Mutating a nanobody against a Vibrionales acetyltransferase

The target was a GNAT family N-acetyltransferase from Vibrionales, or possibly one domain of it: MLKIKIDLHKEEISWVTEIRQLNSDILHRHILPKLQHHSYLIDFEFNERESIGTIVSGNGNTLGHFTLL

The starting binder was a 124-residue nanobody: DVQLVESGGGLVQPGGSLRLSCAASGFTFSPYYMGWFRQAPGKEREFIGAINRDDSITYYAVSEKGRFTISRDNSKNTLYLQMNSLRPEDTAVYYCAAKSNPFSLYLPEKYDYWGQGTLVTVSS

Folding the sequences together gives this model.
């Protein structure tokens, strides 16, 4: 099991959860329900070297971050 | 050795439908995310949608509004794009693409393999 910390900027929430794999499918499952305005498509960028990821909208705006613990 | 080959493009009238296929060879298809992109003349390559490894989740650009459906058949190493209610604005070369990295699904530069494209022309 992996632990990730997710921070959503506009919603002003942070939480830690356990996941089996770090990928877009699992991230969508955990993050999409907590977005206040999810009319935007969301995508995930991940820096493997730093174990830090960015949650981005289709417009390129940063919605939040996630970190592999 | 890796090849992706699109087929099913052609001329169709507005309001019509087409089903595109993307045949994969030279790699194990099932562990890849697959995407569809298109490029109209004079425009940048545009994300249409993507599908995860086991076809349980599909991702679509907002602009498609449910007119397009992505599916895959891992037993046949084939990706599909069903396009309905076609409009002249859908005229483009349609590309399939594959990536093993499970992030950055919307970015064409993050895809590992690309097909050569199939032309779809929507005209009356």
């Amino acid at each position: 099991m992996l632990k990730i910390k997710i921070d959503l900027h506009k919603e002003e929430i942070s939480w830690v959860t356990e996941i089996r794999q770090l990928n877009s499918d699992i991230l969508h499952r955990h993050i999409l329900p907590k977005l206040q305005h999810h009319s935007y498509l969301i995508d995930f960028e991940f820096n493997e070297r730093e174990s830090i990821g960015t949650i981005v909208s289709g417009n390129g705006n940063t919605l939040g971050h996630f970190t592999l613990l | 050795d890796v090849q992706l080959v699109e087929s099913g493009g052609g001329l169709v009238q507005p309001g019509g439908s087409l089903r595109l296929s993307c045949a994969a060879s030279g790699f194990t298809f099932s562990p890849y995310y697959m995407g569809w992109f298109r490029q109209a003349p004079g425009k940048e390559r545009e994300f249409i949608g993507a599908i995860n490894r086991d076809d349980s989740i599909t991702y679509y650009a907002v602009s498609e509004k449910g007119r397009f459906t992505i599916s895959r058949d891992n037993s046949k190493n084939t990706l599909y794009l069903q396009m309905n209610s076609l409009r002249p604005e859908d005229t483009a070369v349609y590309y399939c693409a594959a990536k093993s990295n499970p992030f950055s699904l919307y970015l064409p530069e993050k895809y590992d393999y690309w097909g050569q494209g199939t032309l779809v022309t929507v005209s009356s």

The site combined a target helix bearing S24, D25, L27 and H28 with a strand running from I42 to F46, flanked by loop residues L22, N23 and L41. The nanobody's CDR1 and CDR2 loops gathered around target D25, while CDR3 reached across to the strand. Numbering is sequential along each chain, with no antibody scheme applied.

All structures and binding changes were computed, not measured in the lab. Each mutant was built on the running best, initially the starting binder, and compared with it.

Y106D replaced a CDR3 tyrosine that rested against target L41, I42 and D43 and made hydrogen bonds with the latter two. The mutation was predicted to destabilize the complex severely. The mutant could not be placed reliably on the target, but aspartate probably gave up nonpolar contact while bringing a negative charge close to D43.

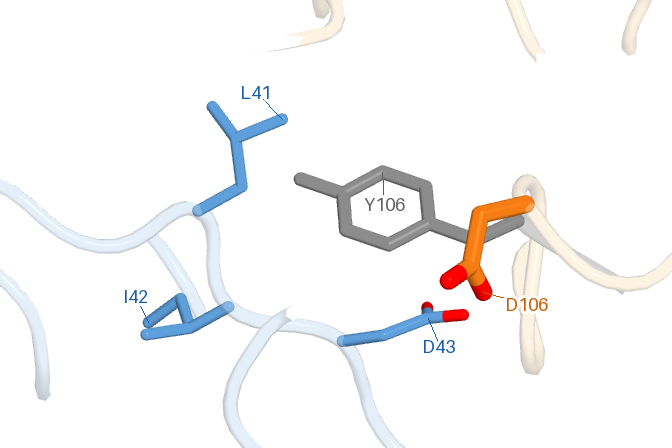
Y106D overlaid on the earlier pose, with the old side chain gray, the new one orange, and target L41, I42 and D43 blue. Dashes in these pictures mark polar contacts in a single prediction; the text counts only contacts that most of the models share.

F103S changed the CDR3 phenylalanine nestled among target L22, N23, L27, F44 and F46. The predicted loss was large, and no dependable binding arrangement emerged. Serine was presumably too small and polar to fill this mostly hydrophobic patch between helix and strand.

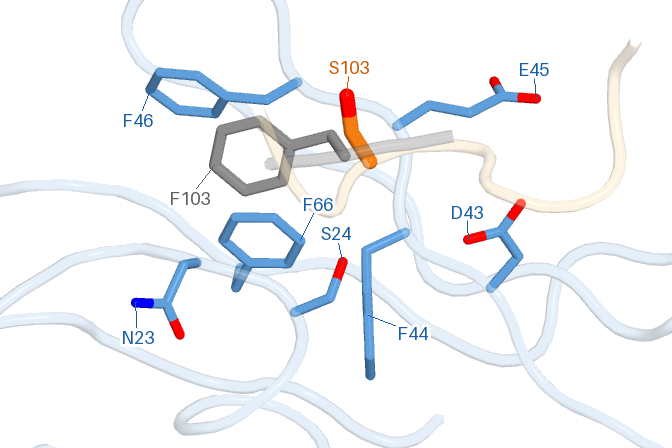
F103S overlaid on the earlier pose, near target N23, F44, F46 and F66.

Y106I exchanged the tyrosine beside target L41, I42 and D43 for isoleucine. This mutant far outperformed the start in silico and became the running best. Isoleucine lost the contacts with I42 but still touched L41 and D43, and its backbone still hydrogen-bonded to D43. A compact hydrophobic side chain may have fitted here better than a long aromatic one, even at the cost of a hydrogen bond.

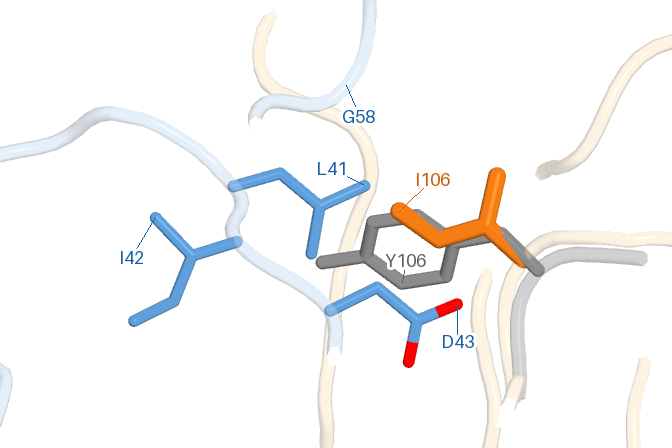
Y106I with target L41, I42, D43 and G58.

N52H altered a CDR2 asparagine that touched target D25 and hydrogen-bonded to it. The mutant was expected to be a much weaker binder, and its position on the target was uncertain. Histidine can also donate a hydrogen bond, but its ring may have been too bulky for the cluster around D25.

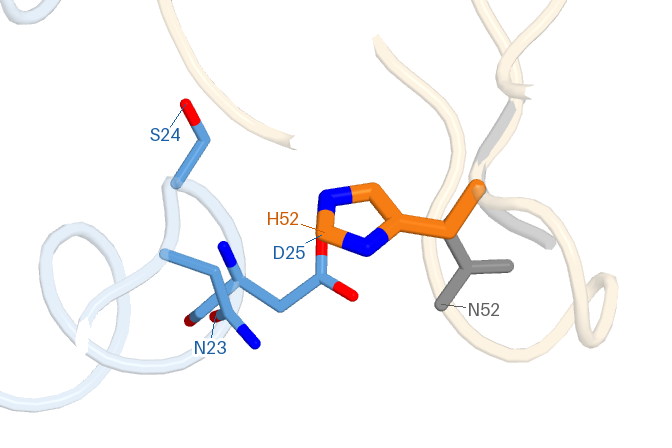
N52H overlaid on the earlier pose, near target N23, S24 and D25.

P102S replaced the CDR3 proline that leaned on target N23 and hydrogen-bonded through its backbone to target S24. It brought a large predicted loss. Serine traded a bond between the two backbones for one from its side chain, while binder F103 lost contact with target L27 and binder L105 with target S24. Proline's rigid ring probably helped hold the loop in shape.

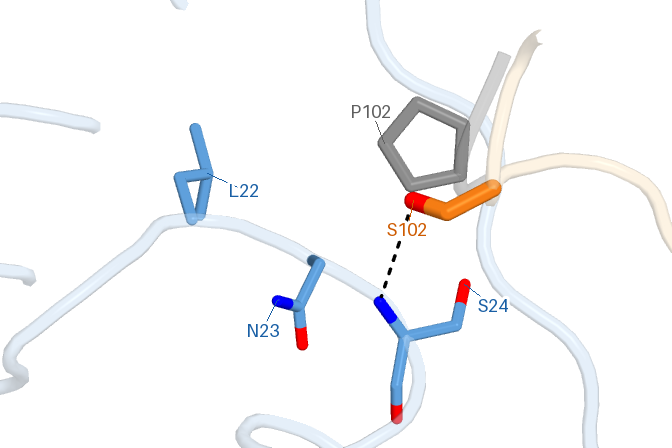
P102S with target L22, N23 and S24.

L107R put arginine in place of a CDR3 leucine that only grazed target D43 and E45. It was predicted to stabilize the complex and joined Y106I in the running best. The arginine formed a salt bridge with E45, suggesting that a long, positive side chain could use an acidic surface to which leucine had offered little.

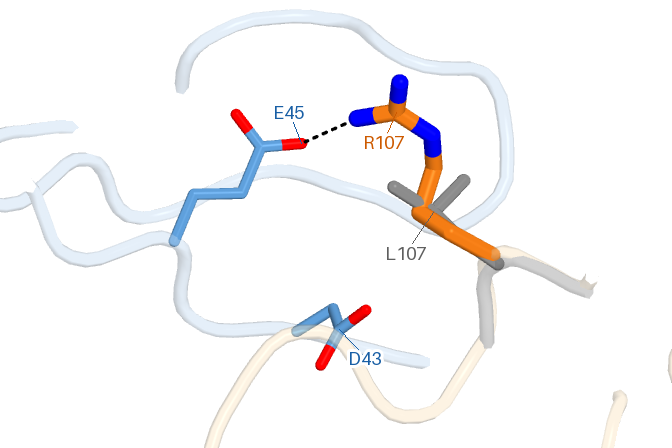
L107R with target D43 and E45.

P102L substituted leucine for the proline next to target N23 and S24. The mutant underperformed the running best in silico. Leucine kept the same packing and backbone hydrogen bonds, so the contacts did not explain the loss, though a more flexible loop could have contributed.

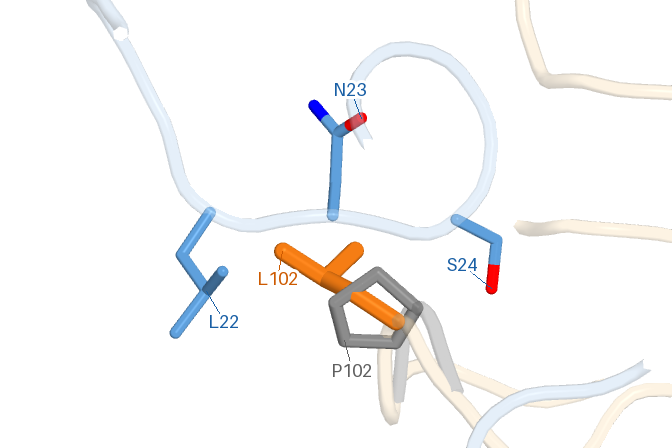
P102L with target L22, N23 and S24.

Y33R changed the CDR1 tyrosine that lay against target D25 and hydrogen-bonded to it. Predicted binding fell sharply, leaving no trustworthy model of the interface. Arginine can pair with aspartate, but opposite charge apparently could not substitute for a well-placed tyrosine hydroxyl.

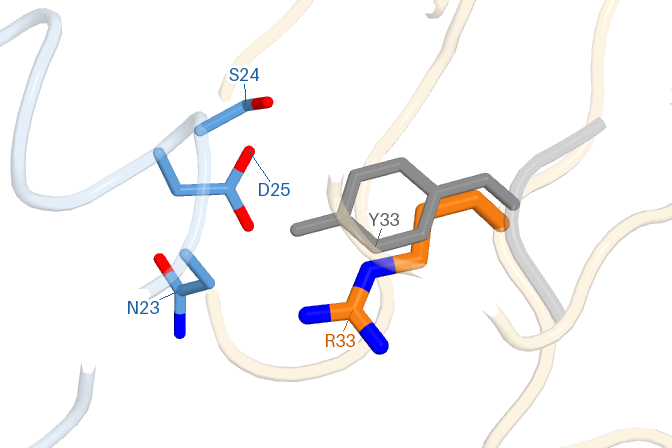
Y33R with target N23, S24 and D25.

S104F enlarged a CDR3 serine whose backbone hydrogen-bonded to the backbone of target F44. The result was expected to be a far weaker binder. That bond survived and the new ring added contact with target E45, so the contacts gave no clear cause. A bulky nonpolar group may have been poorly suited to sitting against a charged side chain.

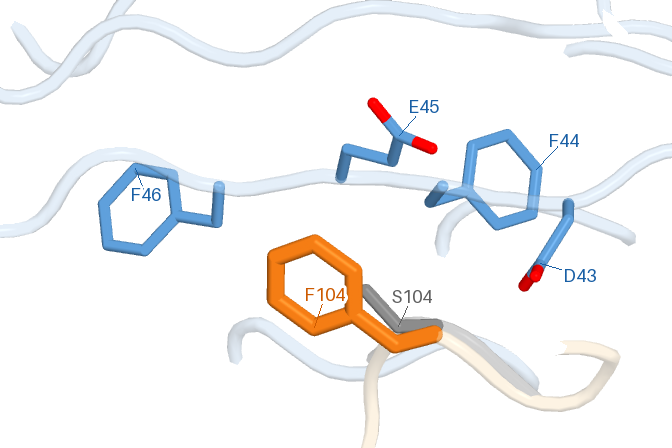
S104F with target D43, F44, E45 and F46.

I106R placed arginine where the binder's isoleucine touched target L41 and D43. It was predicted to destabilize the complex greatly. Arginine kept the D43 contacts and gained a salt bridge with target E45, but let go of L41. Elsewhere, binder I57 gained contact with target H28, while binder F103 and L105 parted from target L27 and S24, respectively. The salt bridge probably could not make up for the lost packing, especially as binder R107 already paired with E45.

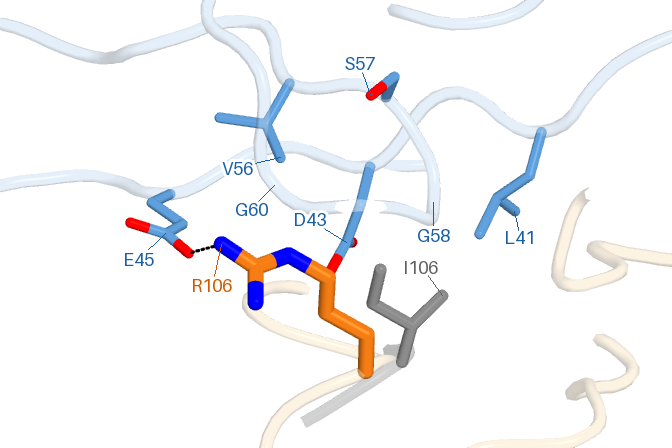
I106R with nearby target residues, including L41, D43 and E45.

P102E introduced a negative charge at the proline contacting target N23 and S24. This mutant underperformed by a wide margin in silico. Glutamate reproduced proline's contacts, which left the drop unexplained but again hinted that the ring's restraint on the backbone mattered.

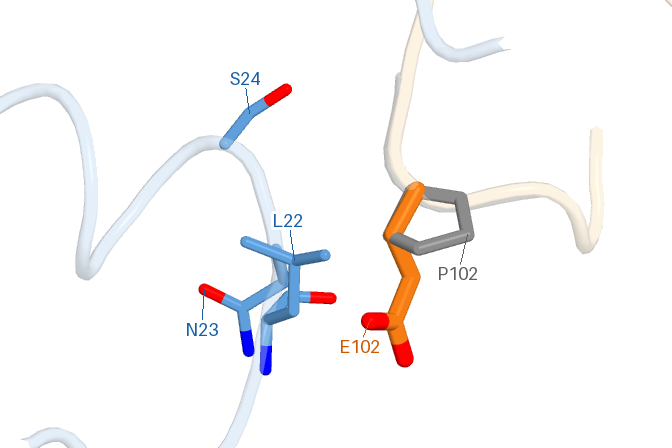
P102E with target L22, N23 and S24.

P102H swapped the same proline, beside target N23 and S24, for histidine. A large predicted loss followed. Histidine retained the local contacts, but binder L105 no longer touched target S24, consistent with a shift in a loop that proline had steadied.

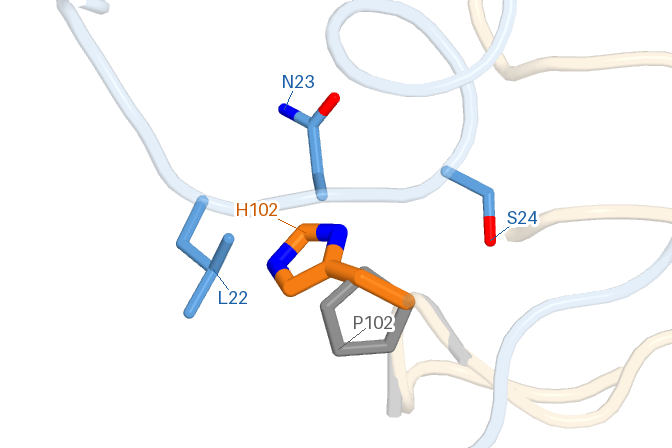
P102H with target L22, N23 and S24.

Y33F removed only the hydroxyl from the tyrosine that touched and hydrogen-bonded to target D25. The mutant was expected to be a much weaker binder and had no reliable placement. Because the ring remained, the result pointed to the hydroxyl's hydrogen bond as the likely key to this position.

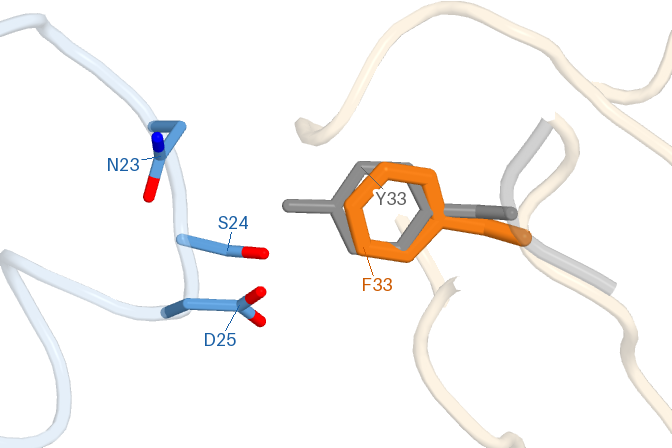
Y33F with target N23, S24 and D25.

F103Q put glutamine where the binder's phenylalanine met target L22, N23, L27, F44 and F46. The complex was predicted to be strongly destabilized, and its geometry was uncertain. Glutamine reaches farther than serine, but its polar amide was probably a poor match for the surrounding leucines and phenylalanines.

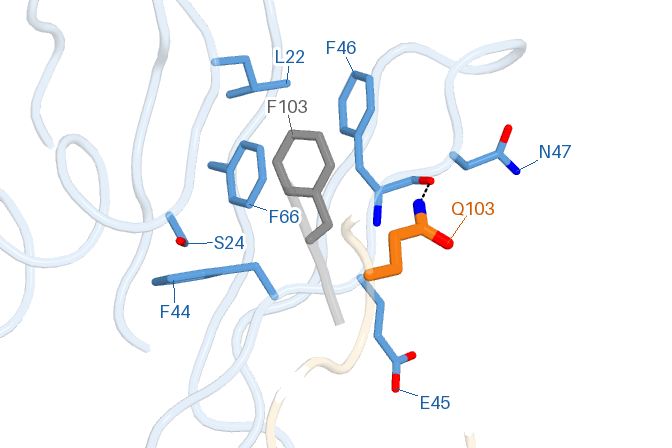
F103Q with nearby target residues, including L22, F44, F46 and F66.

F103E replaced the phenylalanine in that same target patch with glutamate. The predicted loss was again large, with no convincing bound arrangement. Burying a charge among hydrophobic residues is costly, and this likely compounded the loss of the ring.

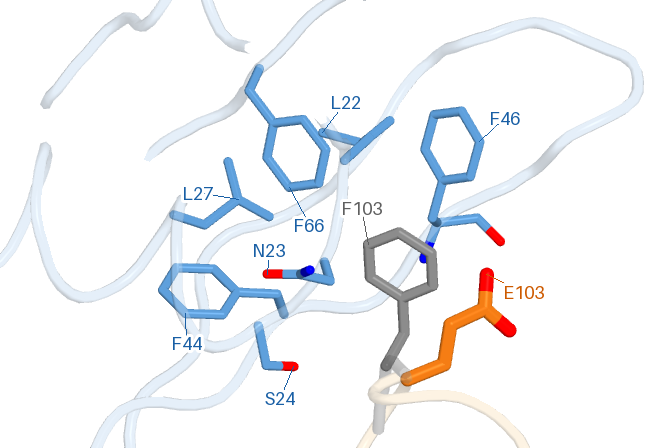
F103E overlaid on the earlier pose, near target L22, L27, F44 and F46.

D55G removed the side chain of a CDR2 aspartate that had no consistent contact with the target. It gave a predicted gain and was carried into the running best. Glycine made no lasting contact either, so the contacts could not account for the improvement. It may have eased a turn in the loop, or the loss of a negative charge may have reduced repulsion from the acidic site.

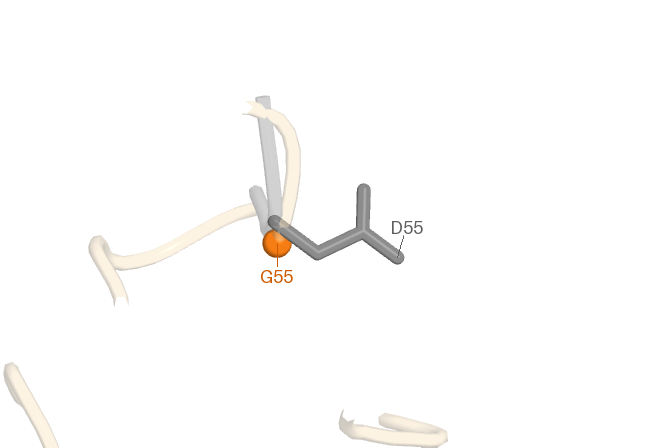
D55G, with no target residue close enough to be drawn.

The best design overall was D55G+Y106I+L107R, which had a confidently modelled interface and was expected to be a much stronger binder than the start: DVQLVESGGGLVQPGGSLRLSCAASGFTFSPYYMGWFRQAPGKEREFIGAINRDGSITYYAVSEKGRFTISRDNSKNTLYLQMNSLRPEDTAVYYCAAKSNPFSLIRPEKYDYWGQGTLVTVSS

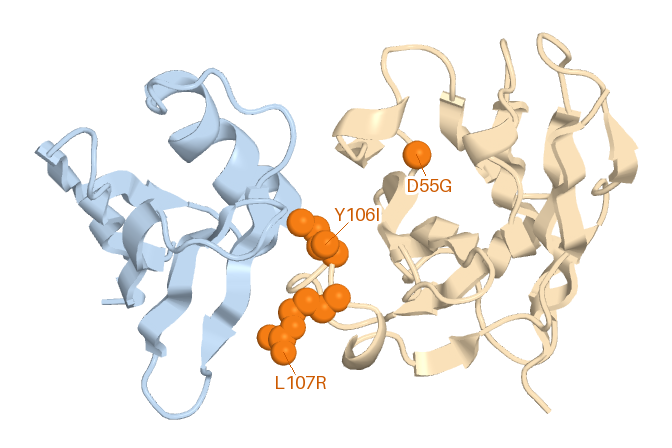
The final complex, with the target pale blue, the binder pale orange, and the changes D55G+Y106I+L107R as orange spheres.

Taken together, the predictions favored a binder that held both the target's helix and its strand. At the helix, binder Y33, N52 and Y59 hydrogen-bonded to target D25, with binder I57 packed alongside. Position 33 appeared to need tyrosine's hydroxyl, and position 52 preferred asparagine's small amide to histidine. In CDR3, the predictions favored a rigid proline at 102, a large hydrophobic ring at 103, and a small serine over phenylalanine at 104, where the backbone paired with target F44.

Farther along, they favored a compact hydrophobic residue at 106 against target L41, which framework residue F47 of the binder also touched in the final model, and a positive side chain at 107 to reach target E45. Away from direct contact, glycine was preferred to aspartate at binder position 55. The changes to avoid, by these predictions, were polar residues at 103, charged ones at 106, bulk at 104, replacement of P102, and disturbance of the hydrogen bonds around target D25.